# Substitutions at a nanobody interface with UPF0225 protein FHX52_1342

A site that mixes aromatic side chains, exposed strand backbone and charged groups poses a problem of balance: a binder must cover the nonpolar surface without leaving polar groups buried and unpaired. The UPF0225 protein FHX52_1342 from Actinomycetes presents such a site, here to a 113-residue nanobody.

Target sequence, possibly one domain of the protein: MTLGGGSRVVPEGELCPCDSTLPYAACCGPLVAGERLASTAEQLMRSRYTAYAVGEALHGWRTWHPATRPERVTPDPATTWTGLTVLRVEGGGEDDETGVVEFVARWREPSAGRGARTGELHEVSRFGRRAGRWLYVDGDVG

Starting nanobody, numbered sequentially rather than by an antibody scheme: DVQLQASGGGSVQAGGSLRLSCVASQNVFVDAEVGWYRQVPGSQRERVALITGFFIVYAGSVEGRFTISRDNAKNSIYLQMNNLKPEDSAVYYCRAKKGDEYWGQGTQVTVSS

All structures and outcomes here are computed predictions, and no binding has been measured. Each variant is built on and compared with the reference, the best design so far, which is initially the starting nanobody.

## 1. E33F, I51N and Y58W

Binder E33 in CDR1 rests against target V141, while in CDR2, I51 grazes target D76 and Y58 lies against target R72. At first pass, the substitutions seem to hurt predicted binding. The variant has no reliably modelled pose, and the loss cannot be assigned to any one change.

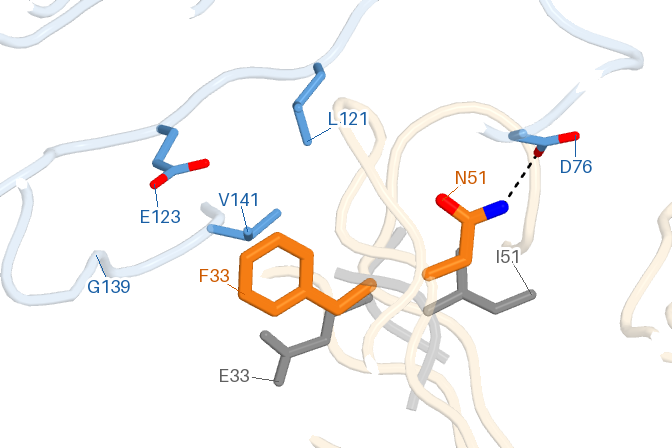
E33F and I51N near target D76, E123 and V141, with old side chains in gray, new ones in orange and target residues in blue. In every panel, a dashed line is a polar contact in that particular model; the discussion ignores those that don't recur across predictions.

## 2. G53S

Binder G53 in CDR2 lies just within reach of target W81, L121, E123 and V141. In summary, G53S is a predicted setback. No dependable complex emerges. Even a small side chain may crowd this spot, or the loop may need a backbone conformation that favors glycine.

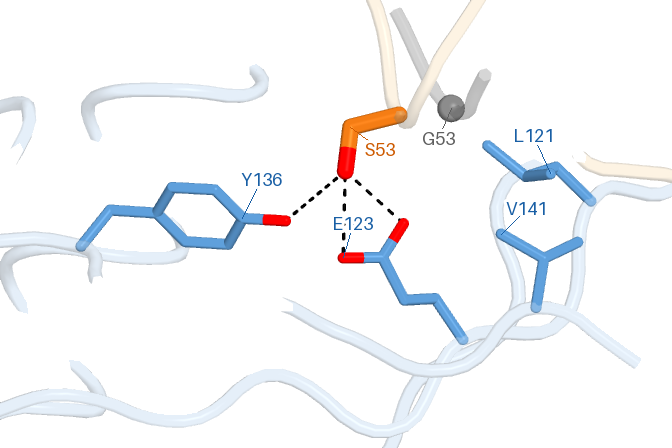
G53S beside target L121, E123, Y136 and V141.

## 3. V30I and F55M

Binder V30 brushes target W107, and binder F55 sits against target Y52, W64 and V73. In this binder, the pair leaves predicted binding about the same, and the reference is kept. I30 meets W107 more fully, and M55 retains the partners of phenylalanine, suggesting that position 55 does not need a ring.

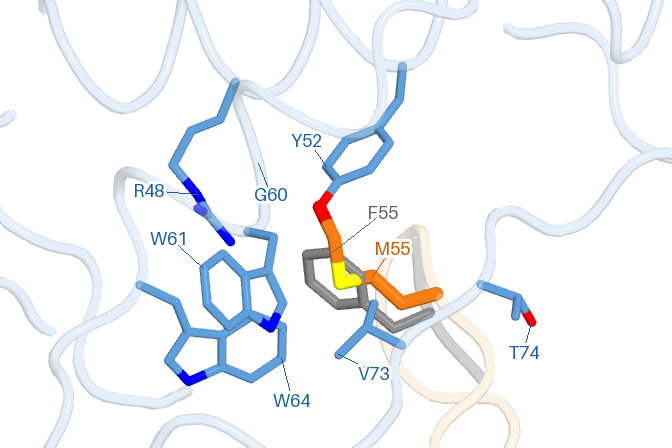
F55M among target Y52, W64 and V73.

## 4. D31P, I56L and Y58F

Binder D31 hydrogen-bonds to target W107 and the backbone of E120. Binder I56 pairs its backbone with target T74 and touches D76, while binder Y58 meets target R72. A first look suggests that these substitutions weaken predicted binding. The pose becomes uncertain. Proline removes a carboxylate and constrains CDR1, a plausible cost, but its effect is not isolated.

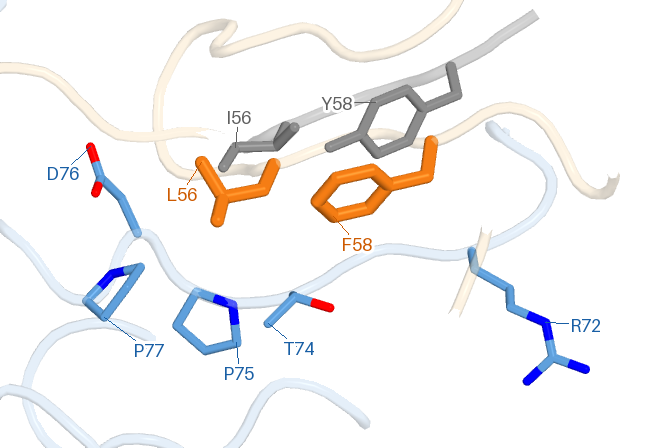
I56L and Y58F alongside target R72, T74 and D76.

## 5. D31E, A32W and Y58S

Binder D31 is nestled against target W107, G119 and E120, binder A32 skims target V141, and binder Y58 leans on target R72. The predicted result is an improvement, and this variant becomes the reference.

E31 and S58 touch the target only lightly, and W32 has no steady partner. The nanobody shifts, however: its N27 meets target S111 and hydrogen-bonds to the A112 backbone, its F29 reaches target W107, and its E33 draws back from target V141. The gain may come from this repositioning, with no single substitution identifiable as the cause.

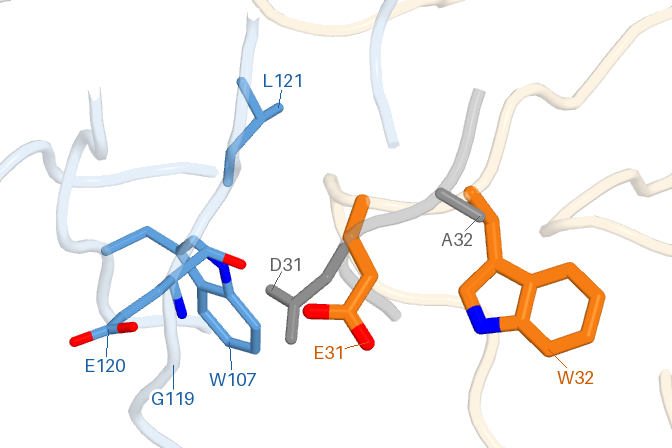
D31E and A32W near target W107, G119, E120 and L121.

## 6. N27D and V30P

Binder N27 now contacts target S111 and A112. Binder V30 lies against target T79, W81, W107 and E109, with a hydrogen bond from its backbone to E109. In this binder, the pair sharply reduces predicted binding. No pose can be trusted. Proline lacks an amide hydrogen and may break the bond to E109, although the new charge at position 27 could also contribute.

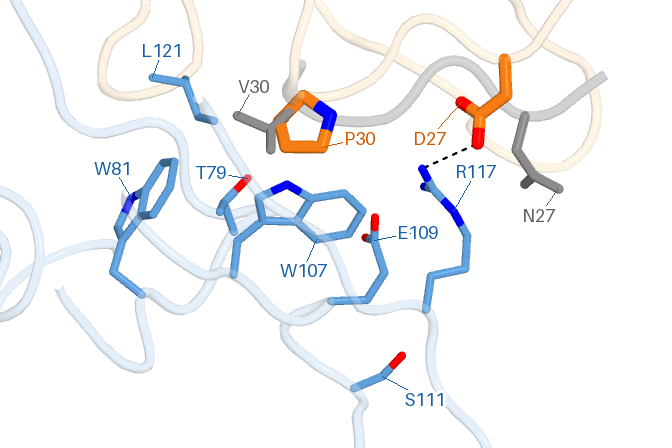
V30P and N27D near target W81, W107, E109 and S111.

## 7. I51V

Binder I51 rests against target D76. At first pass, I51V seems to hurt predicted binding badly. Removing just one methylene group leaves the complex without a reliable pose. The D76 contact hardly explains so large an effect; isoleucine may also support the shape of CDR2.

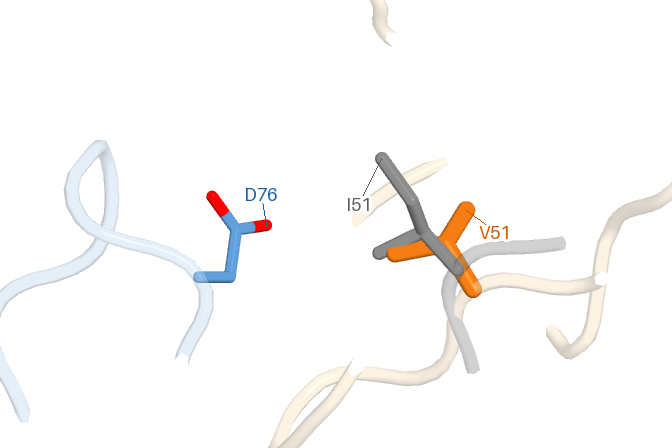
I51V next to target D76.

## 8. G53R, F54Y and F55R

Binder G53 grazes target W81 and L121. Binder F54 occupies a hydrophobic pocket formed by target Y49, Y52, W81, F103, A105 and L121, and binder F55 touches target Y52 and W64. Taken together, the substitutions are a large predicted setback. The placement of the nanobody is unresolved. Two bulky cations and a hydroxyl probably suit this nonpolar surface poorly, since burying them means stripping away water.

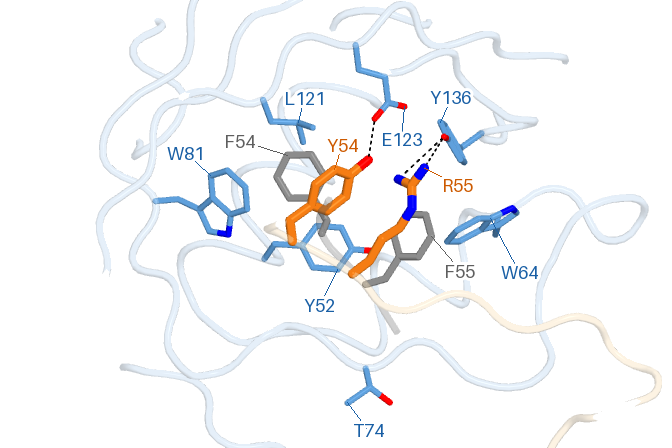
F54Y and F55R among target Y52, W64, W81 and L121.

## 9. F54M and F55A

Binder F54 fills the same aromatic pocket, with F55 beside it on target Y52 and W64. Here, replacing both rings boosts predicted binding, and the variant becomes the reference.

M54 retains target Y49, Y52, W81 and F103, and A55 retains Y52. Further along the binder, I56 gains contact with target D76, V57 meets target W64, and S58 pairs its backbone with target R72. Binder N27 and F29 lose their earlier gains. A flexible residue followed by a small one may let CDR2 settle closer to the target strand, though the two effects are not separated.

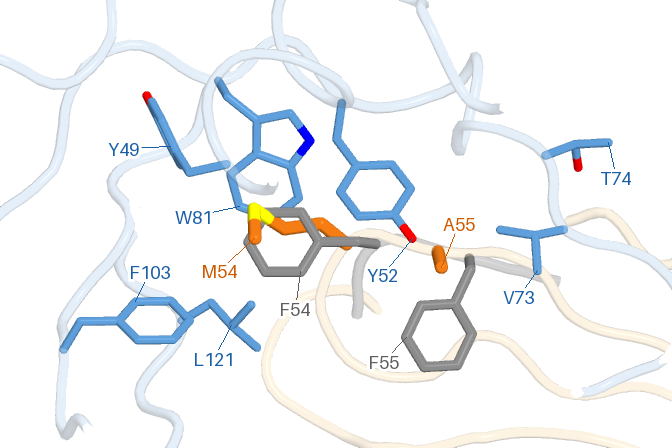
F54M and F55A among target Y49, Y52, W81 and F103.

## 10. I51A and A55T

Binder I51 is in marginal contact with target D76, and binder A55 sits on target Y52. Overall, the pair seems to hurt predicted binding. A51 has no steady partner, while T55 adds target V73 and binder F29 gains target W107 and R117. Binder M54, R70 and K98 lose target F103, T79 and G142, respectively. Either the branched threonine or the loss of bulk at position 51 may unseat CDR2.

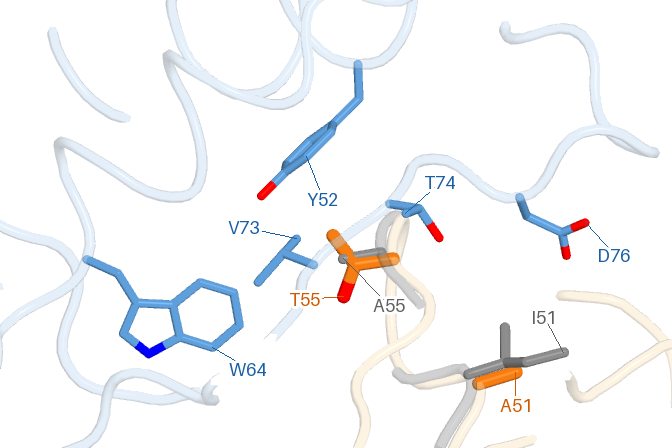
A55T and I51A near target Y52, V73 and D76.

## 11. E31Y and V57P

Binder E31 hydrogen-bonds to the backbone of target E120, and binder V57 lies against target W64 and P70. The computed outcome is a large setback. No credible pose remains. Tyrosine may forfeit the hydrogen bond, and proline may distort a segment that pairs with the target backbone on either side of it.

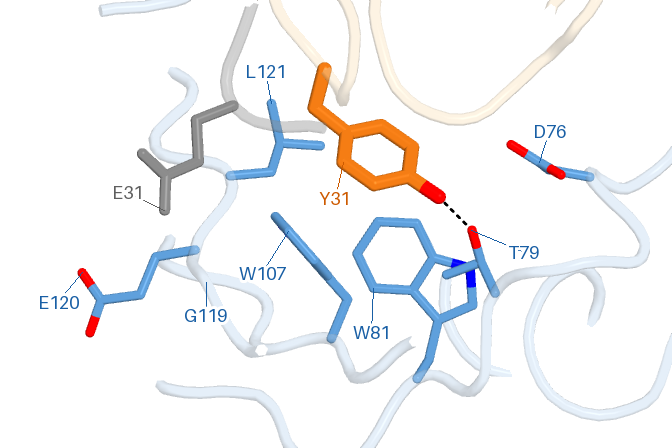
E31Y near target W107, G119 and E120.

## 12. E33Y and G53D

Binder E33 and G53 both skim target V141, and G53 also borders target W81, L121 and E123. In this binder, the substitutions reduce predicted binding.

Y33 hydrogen-bonds to target E123 and covers G139 through V141. D53 forms a salt bridge with target R48 and touches Y136, while CDR3 gains contacts with target D140 and V141. However, D53 also sits near the negative charge of E123. That repulsion, or the loss of glycine, may outweigh the added contacts, consistent with the result for G53S.

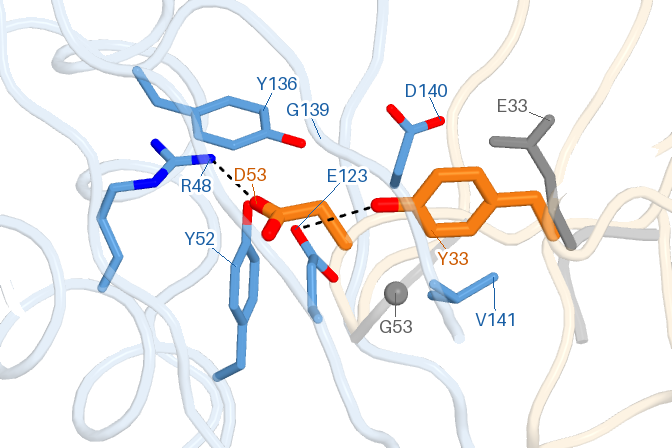
G53D and E33Y among target R48, E123, Y136 and V141.

## 13. V57K

Binder V57 covers the nonpolar rings of target W64 and P70. On a first reading, V57K seems to weaken predicted binding greatly. Lysine keeps both partners, and binder F29 gains target W107 and R117, but binder N72 loses its hydrogen bond to R117 and binder K98 leaves target G142. The likely penalty is a charge placed against a hydrophobic patch.

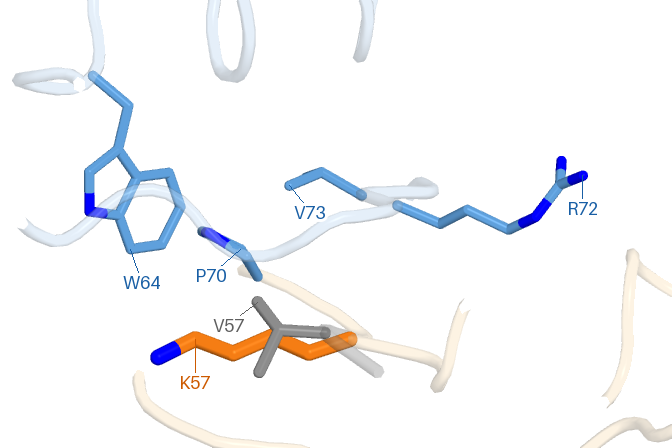
V57K beside target W64 and P70.

## 14. V57D and S58R

Binder V57 contacts target W64 and P70, and binder S58 shares a backbone hydrogen bond with target R72. In summary, the pair is a major predicted setback. D57 loses W64, and R58 lies against the like-charged R72. Binder G64 gains a hydrogen bond to target E71, but binder R70 and K98 lose target T79 and G142. Alongside V57K, this suggests that neither charge suits position 57, though repulsion at 58 may share the blame.

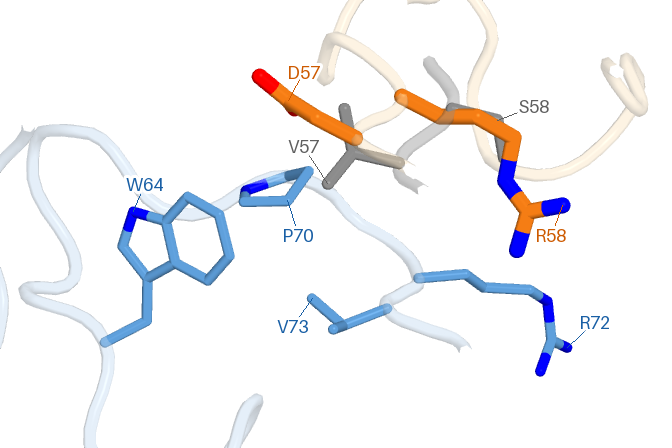
S58R and V57D near target W64, P70 and R72.

## 15. M54I, I56R and V57F

Binder M54 reaches into the aromatic pocket, I56 runs along target T74 and D76, and V57 covers target W64 and P70. Together, these substitutions strongly reduce predicted binding. I54 keeps only target Y52, while F57 retains both partners. Backbone pairing with target T74 and R72 disappears, and binder A55 moves from target Y52 to W64. A poorly filled pocket and an unpaired strand probably both contribute.

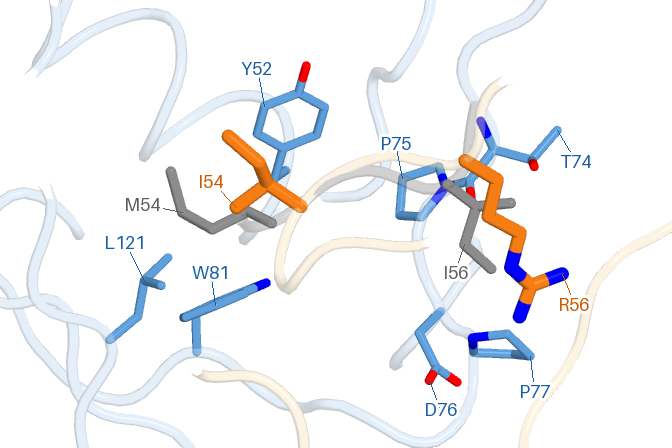
M54I and I56R near target Y52, T74, D76 and W81.

## 16. S58Y

Binder S58 holds target R72 through a hydrogen bond between their backbones. Restoring the original tyrosine seems to help predicted binding, and this variant becomes the reference. Y58 pairs its backbone with both target E71 and R72 and lies against R72, which also gains a hydrogen bond from the backbone of binder F66. The ring plausibly supports the arginine and steadies the pairing. Y58S may therefore have been only a passenger in variant 5.

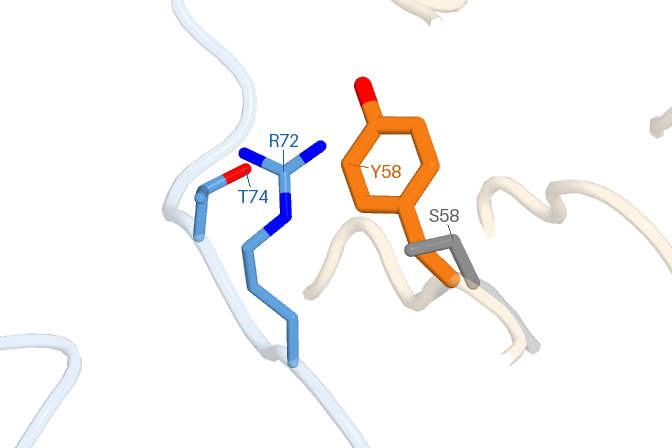
S58Y beside target R72 and T74.

## 17. I56L and K98Q

Binder I56 pairs with the backbone of target T74 and touches D76, while binder K98 in CDR3 meets target G142. The computed result is an improvement, and both substitutions are carried forward. L56 and Q98 keep the same contacts, and binder E31 gains a hydrogen bond to target W107. The local contacts do not explain the gain or show which substitution supplies it.

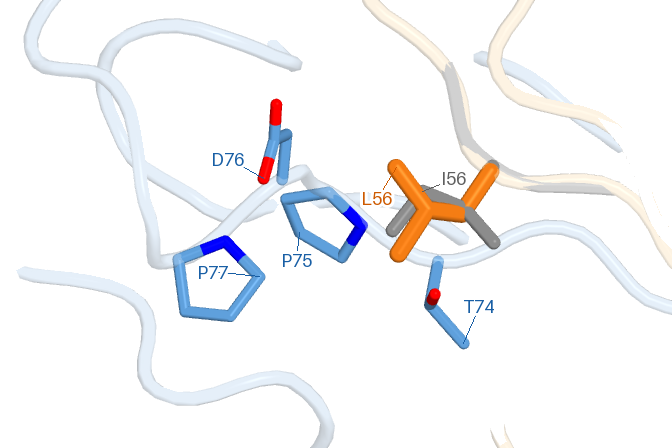
I56L alongside target T74, P75, D76 and P77.

## The final design and what the target favors

Variant 17 is the best design overall. It carries D31E, A32W, F54M, F55A, I56L and K98Q, has a confidently modelled interface, and is predicted to bind far better than the starting nanobody.

Final sequence: DVQLQASGGGSVQAGGSLRLSCVASQNVFVEWEVGWYRQVPGSQRERVALITGMALVYAGSVEGRFTISRDNAKNSIYLQMNNLKPEDSAVYYCRAKQGDEYWGQGTQVTVSS

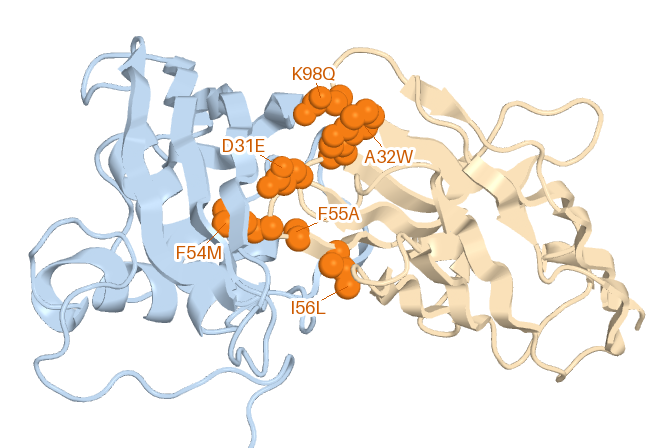
The final complex, with the target in pale blue, the binder in pale orange and side chains that differ from the start as orange spheres.

The predictions favor an interface carried by CDR2, whose backbone pairs with target E71, R72 and T74. At binder position 54, they favor a hydrophobic side chain long enough to reach target Y49, Y52, W81 and F103, with methionine faring best when accompanied by a small alanine at 55. Leucine is accommodated at 56, a compact nonpolar valine at 57 suits target W64 and P70, and tyrosine at 58 is preferred over serine against target R72.

Around this core, binder V30 and E31 engage target W107, with E31 also bonding to the E120 backbone. Framework R70 forms a salt bridge with target D76 and a hydrogen bond to T79, while binder N72 and Q98 reach target R117 and G142, respectively.

The predictions also favor keeping binder I51 and G53. They disfavor charge at 57 and, on the less direct evidence of combined substitutions, proline at 30, 31 or 57, β-branched residues at 54 or 55, and like charges beside target R72 or E123. Added peripheral contacts are not expected to compensate for disturbing the pocket or the paired backbone.